Engineer: The target is an anti-sigma factor antagonist from Aeromicrobium, or possibly one domain of it: MTQQLTVGVRHEDPFTVIEVAGEIDIDTAPQLRDVVVEVTDAGADRLVFDLSGVTFVDSIGLGVFVLARKKMLLRQGSVAIVAPTRRVVAIFRISGLDELFRLRPTLAAVFADADPAEPA

The starting binder is a nanobody, numbered sequentially along its chain: QVQLVESGGGLVQPGGSLRLSCAASRSDDNVFMMGWYRQAPGKERESVASHLIFGATEYADSVKGRFTISRDNAKNTVYLQMNSLKPEDTAVYYCTTYDMETFTYSWGQGTQVTVSS

Co-folded model of the target and the binder:
């Protein structure tokens, strides 16, 4: 019936890495939203969503990333997306969100971009 | 919290056109989508068209090529242009918004569209 979503949090200073596995849709997005709120309340201001384990995402489910971006902008922080598959990248592009997010194929690529200490 | 006011419904002959409007009571930074659902008697409510905040639109297969959704962000208003109407389009049409922080839909009261000769 409803696909399970697994969300983990890992700290890679200065980044908070949110590891997501499973399906992101209207039924599961609140679980991811709750994690975003929790890490933001704890002071996180440089979020990285690692979508390597994501098997499906729909356009409504993408709202959680826009919310996260809004929260990070208020804190002068950043959001980056690890999206290793063309399918996930295409969903962001179809929804018009690829211009708002730094999409990279790997965590290493995200970390390399931030070595000069530049915000996203 | 957001109140939605629909207008533009009515009785129209097959092949005719109607334009629905939906005004939101205020700008809401958390609204990810504005759109239209419809419900015919004895049927479940179904998505018709949606307009995502960053421009993407989605349509039910049954209305593609006939209906066009558009949005006026300055007026917090979404429109549904319905052309080539068929009796099968007869339904109550609901404006909706989707809040990305609460993951809830807000709904208007609905406007009746009747397509009959």
């Amino acid at each position: 019936m409803t696909q399970q979503l697994t969300v983990g949090v890992r700290h890679e200073d200065p980044f908070t890495v949110i590891e997501v596995a499973g399906e992101i849709d209207i039924d599961t997005a609140p679980q991811l939203r709750d994690v975003v709120v929790e890490v933001t309340d704890a002071g996180a201001d440089r979020l990285v969503f690692d979508l390597s384990g994501v098997t499906f995402v729909d356009s409504i489910g993408l709202g959680v990333f826009v919310l996260a971006r809004k929260k990070m902008l208020l804190r002068q922080g950043s959001v980056a997306i690890v999206a290793p598959t063309r399918r996930v990248v295409a969903i962001f592009r179809i929804s018009g969100l690829d211009e708002l997010f730094r999409l990279r194929p790997t965590l290493a690529a995200v970390f390399a971009d931030a070595d000069p200490a530049e915000p996203a | 919290q957001v109140q939605l006011v629909e207008s533009g419904g009515g009785l129209v002959q097959p092949g005719g056109s109607l334009r629905l409007s939906c005004a939101a009571s205020r700008s809401d930074d958390n609204v990810f989508m504005m759109g239209w659902y419809r419900q015919a008697p004895g049927k479940e409510r179904e998505s018709v068209a949606s307009h995502l905040i960053f421009g993407a639109t989605e349509y039910a297969d049954s209305v593609k090529g006939r209906f066009t959704i558009s949005r006026d962000n300055a007026k917090n208003t979404v429109y549904l242009q319905m052309n080539s109407l068929k009796p099968e389009d007869t339904a109550v049409y609901y404006c909706t918004t989707y809040d990305m922080e609460t993951f809830t839909y807000s709904w208007g009261q609905g406007t009746q569209v009747t397509v009959s000769s």

Where is the site?

Analyst: It spans helical target residues around Ala29 to Arg33, Ser59 to Lys71 and Ser95, plus the loop residues Ile26, Gly96, Leu97 and Leu100. Every structure and outcome here is computed, not measured.

Engineer: What does p.Tyr105Glu do in the binder's CDR3?

Analyst: It underperforms in silico. Neither the start nor this mutant docks in a convincing way, so contacts cannot explain the difference. The start remains the current lead.

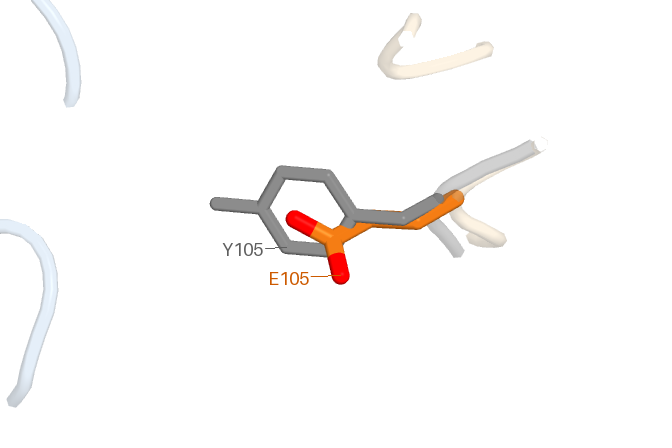
The p.Tyr105Glu swap, with the old binder overlaid on the new pose, old side chain gray and new orange; target residues, blue in close-ups, are too distant to draw here. Only one of the repeated predictions is pictured each time, with dashes for its possible hydrogen bonds; the text follows the consensus of the predictions, so the two can differ.

Engineer: How about p.Phe32Tyr in CDR1?

Analyst: Predicted affinity increases, and this becomes the current lead. Where Phe32 gave no reliable pose, Tyr32 lies against the target's Ser59, Ile60, Gly63 and Val66 and hydrogen-bonds to the Ser59 backbone. The swap adds only a hydroxyl, which plausibly anchors the ring against the helix.

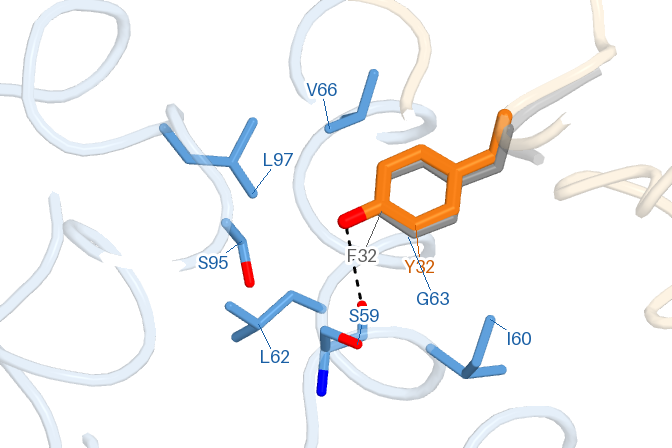
The p.Phe32Tyr swap among target residues including Ser59, Ile60, Gly63 and Val66.

Engineer: And p.Tyr98His in CDR3?

Analyst: The mutant outperforms in silico and takes over as the current lead. His98 touches the target's Ile26 and Ile60, just as tyrosine did. Elsewhere, the binder's Phe103 leaves target Arg33 and gains Ile60 and Gly63. The smaller ring may help by letting that neighbor settle differently.

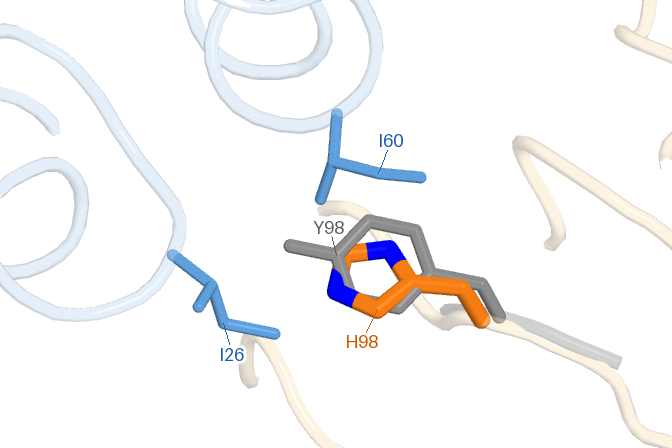
The p.Tyr98His swap beside target Ile26 and Ile60.

Engineer: What happens with p.Thr102Glu, also in CDR3?

Analyst: Predicted affinity is essentially unchanged, so Thr102 stays. Both side chains only graze the target's Arg33. Glutamate could in principle pair with arginine, but no salt bridge appears.

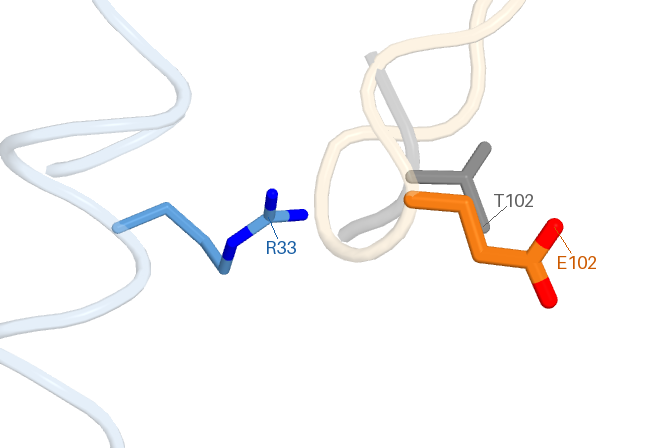
The p.Thr102Glu swap near target Arg33.

Engineer: What about p.Asp28Asn in CDR1 together with p.Phe103Val in CDR3?

Analyst: The pair outperforms in silico, and both swaps enter the current lead. Binder position 28 makes no lasting target contact either way. Phe103 reached the target's Ala29, Pro30, Ile60, Gly63 and Val64, whereas Val103 sits against Ala29, Pro30 and Arg33. Compact valine may fit that helix better, but this mutant alone cannot separate the two swaps.

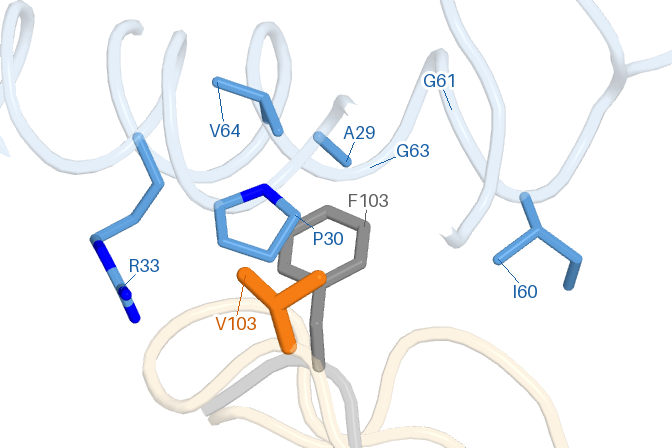
The p.Phe103Val swap with target residues including Ala29, Pro30, Arg33 and Ile60.

Engineer: How does p.Tyr32Arg fare?

Analyst: Predicted affinity decreases sharply, and Tyr32 is kept. Its hydrogen bond to target Ser59 and its packing along the helix give way to an uncertain pose. Arginine can donate hydrogen bonds, but a flexible, charged chain probably suits this largely nonpolar surface poorly.

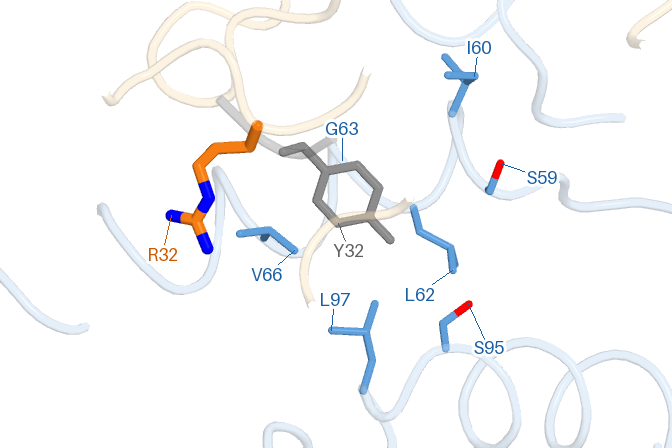
The p.Tyr32Arg swap with target Ser59, Ile60, Gly63 and Val66 among its surroundings.

Engineer: And p.Phe54Ile in CDR2?

Analyst: It underperforms in silico by a wide margin and is dropped. Phe54 rests on the target's Val66, Leu97 and Leu100, while the isoleucine mutant has no dependable placement. Hydrophobicity alone seems insufficient, perhaps because the shorter, branched side chain cannot span the patch.

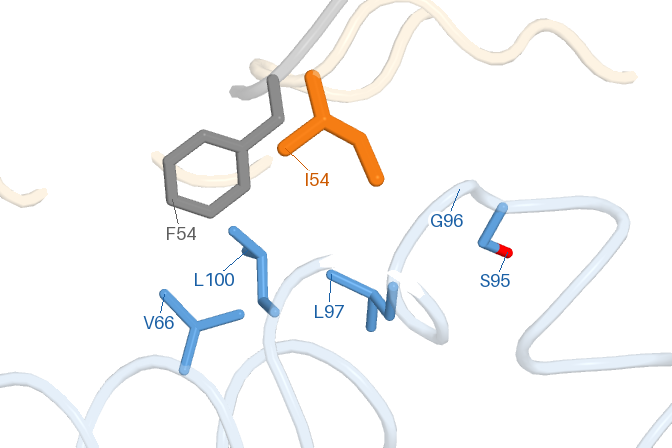
The p.Phe54Ile swap near target Val66, Leu97 and Leu100.

Engineer: What does p.Tyr32Leu give?

Analyst: A large decrease in predicted affinity, so the current lead stands. The well-defined pose, with Tyr32 against target Ser59, Ile60, Gly63 and Val66, is lost. Leucine is nonpolar, but offers neither a flat ring nor a hydroxyl to reach the backbone.

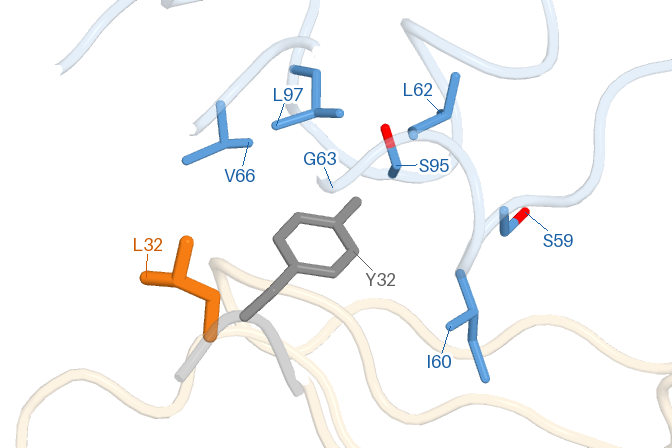
The p.Tyr32Leu swap facing the target helix from Ser59 to Val66.

Engineer: How about p.His98Tyr?

Analyst: Predicted affinity increases, and the current lead regains its original Tyr98. By now His98 touches only the target's Ile60, whereas tyrosine covers both Ile26 and Ile60. Histidine was favored when the binder had Asp28 and Phe103, so the preference appears to depend on context. With the smaller Val103 present, there may be more use for the larger ring.

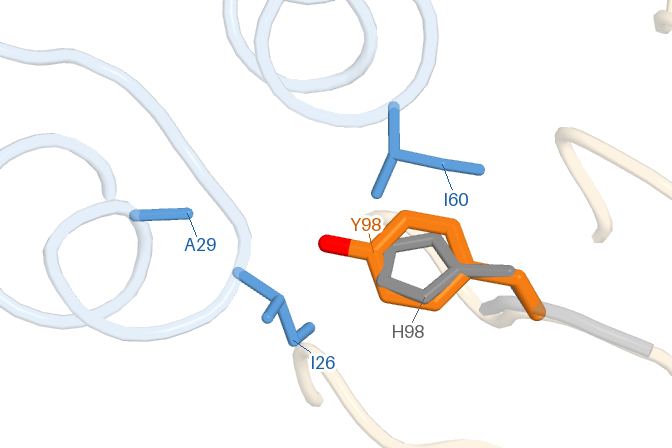
The p.His98Tyr swap beside target Ile26, Ala29 and Ile60.

Engineer: With Tyr98 in place, what does p.Tyr32Leu do?

Analyst: The mutant underperforms badly in silico and is set aside. Tyrosine's hydrogen bond to target Ser59 and its helix packing are again replaced by an unresolved pose. Restoring Tyr98 does not compensate.

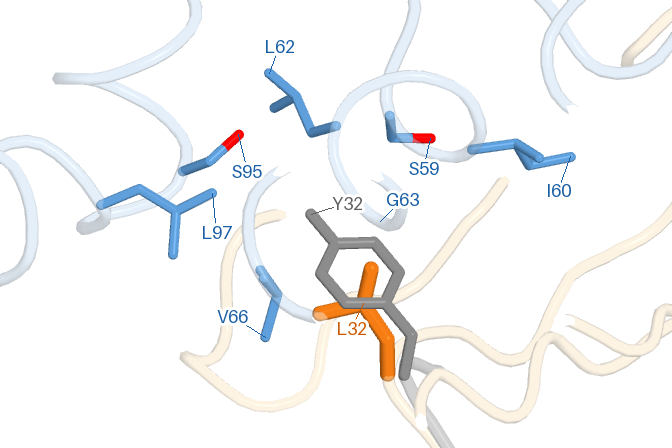
The p.Tyr32Leu swap in the Tyr98 background, near target Ser59, Ile60, Gly63 and Val66.

Engineer: And the neighboring CDR1 swap, p.Met33Ile?

Analyst: Predicted affinity decreases steeply, so Met33 stays. Methionine leans on the target's Ile60, and with isoleucine no trustworthy pose emerges. That single contact hardly explains so large an effect. Branching next to the backbone might crowd the interface or disturb the loop carrying Tyr32.

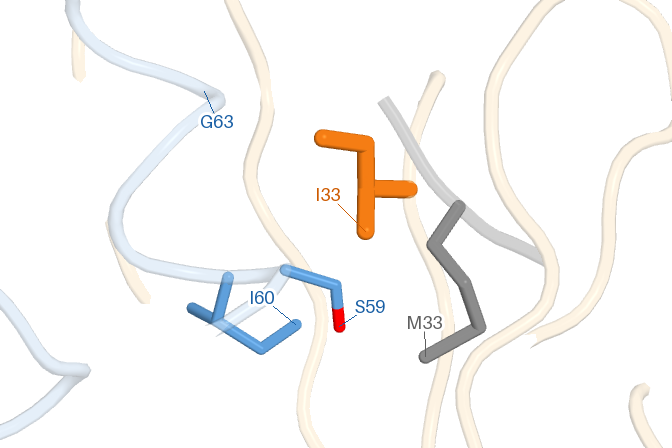
The p.Met33Ile swap near target Ser59, Ile60 and Gly63.

Engineer: What about p.Tyr32Arg in this background?

Analyst: It underperforms heavily in silico, leaving the current lead as it is. Once more the complex loses its defined pose, which had tyrosine bonded to target Ser59. Phenylalanine, leucine and arginine all leave the pose uncertain, suggesting that ring and hydroxyl are needed together.

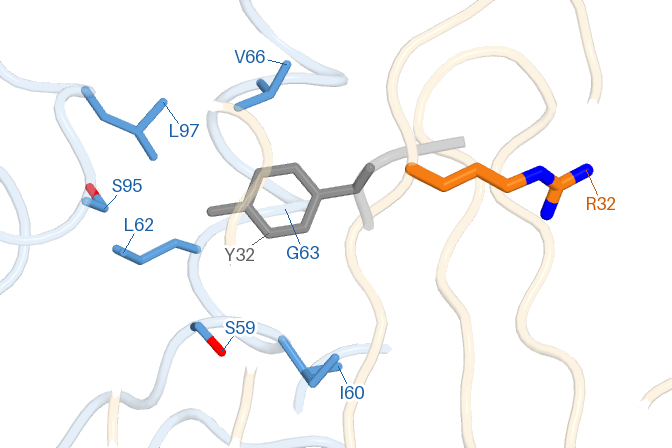
The p.Tyr32Arg swap in the Tyr98 background, facing target Ser59, Ile60, Gly63 and Val66.

Engineer: How does p.Glu101Arg in CDR3 fare?

Analyst: Predicted affinity holds about level, and Glu101 is retained. Reversing the charge removes a salt bridge with the target's Lys71, but the backbone hydrogen bond to Arg33 and the packing on Leu67 persist. The salt bridge apparently adds little, and either long side chain can lie along the leucine.

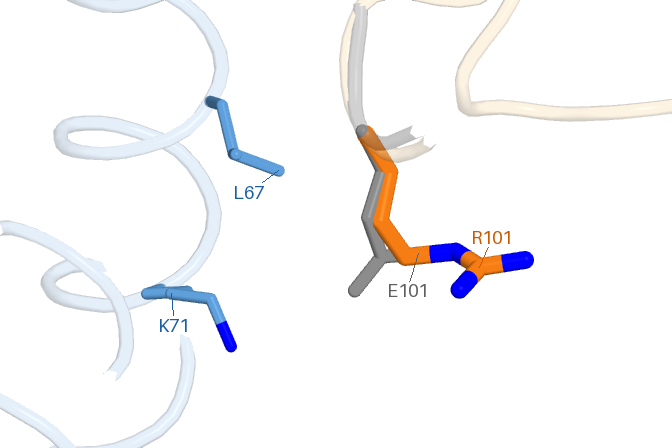
The p.Glu101Arg swap beside target Leu67 and Lys71.

Engineer: And p.Tyr105Asp?

Analyst: Predicted affinity decreases greatly, so Tyr105 remains. Its ring lies on the target's Ile26, which aspartate scarcely reaches. A short, charged side chain is probably a poor partner for this nonpolar spot. That fits the earlier glutamate result, although there was no clear pose to interpret then.

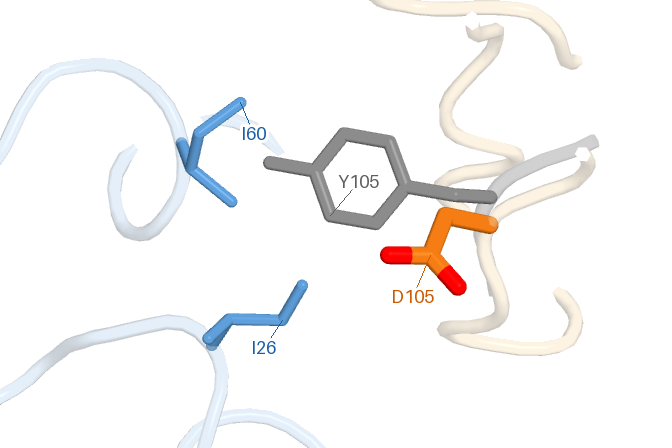
The p.Tyr105Asp swap near target Ile26 and Ile60.

Engineer: What happens with p.Phe54Trp?

Analyst: It underperforms in silico, though less severely than isoleucine did, and Phe54 is kept. Tryptophan preserves the contacts with target Leu97 and Leu100 but loses Val66. The patch seems to favor an aromatic ring, with phenylalanine's size the closer fit.

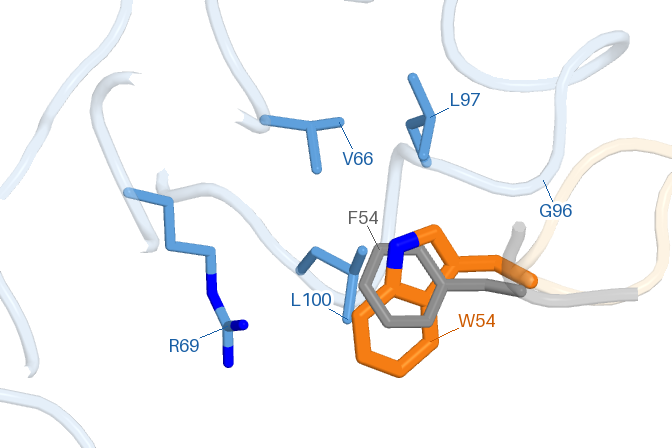
The p.Phe54Trp swap among target residues including Val66, Leu97 and Leu100.

Engineer: How about p.Val103Phe?

Analyst: Predicted affinity decreases markedly, and Val103 stays. Both residues touch the target's Ala29, Pro30 and Arg33. With phenylalanine, however, the binder's Thr102 loses its backbone hydrogen bond to Arg33, and Glu101 loses its salt bridge to Lys71. Since that bridge seemed dispensable, the likelier problem is bulk displacing CDR3. This isolates a benefit of valine in the present background, while Asn28's contribution remains unknown.

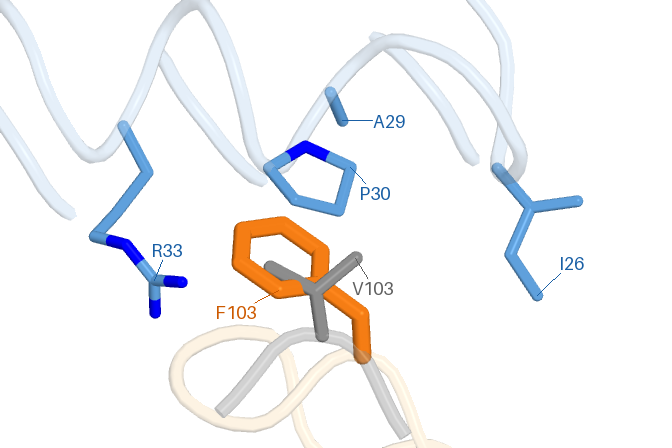
The p.Val103Phe swap with target Ile26, Ala29, Pro30 and Arg33.

Engineer: Which design is best overall?

Analyst: The current lead, carrying p.Asp28Asn, p.Phe32Tyr and p.Phe103Val. It far outperforms the start in silico and has a confidently predicted interface: QVQLVESGGGLVQPGGSLRLSCAASRSNDNVYMMGWYRQAPGKERESVASHLIFGATEYADSVKGRFTISRDNAKNTVYLQMNSLKPEDTAVYYCTTYDMETVTYSWGQGTQVTVSS

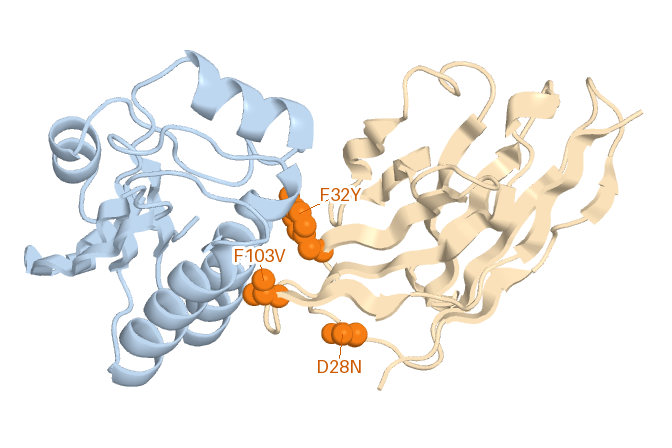
The whole final complex, with the target pale blue, the binder pale orange and side chains that differ from the start as orange spheres.

Engineer: So what does this target want from a binder?

Analyst: The predictions favor well-fitted cover for its nonpolar surface, secured by hydrogen bonds involving backbone atoms. On the binder, that means tyrosine at 32 to lie along the target helix and bond to Ser59, and phenylalanine at 54 for Val66, Leu97 and Leu100. Around target Ile26 and Ile60, they favor the binder's Met33 and Tyr105, plus Tyr98 when a compact valine occupies 103. That valine appears to let binder residues 101 and 102 both hold target Arg33 through backbone hydrogen bonds.

The modelled interface also pairs binder Asp29 and Asn30 with target Lys70, Glu58 with Ser59, Leu52 and Ala56 with Ser95, and Met100 with Gly63, Val66 and Leu67, but no mutant probes those binder positions. Charge swaps at 101 and 102 make little difference. The predictions argue against leucine or arginine at 32, isoleucine at 33, isoleucine or tryptophan at 54, a bulky ring at 103 and acidic residues at 105.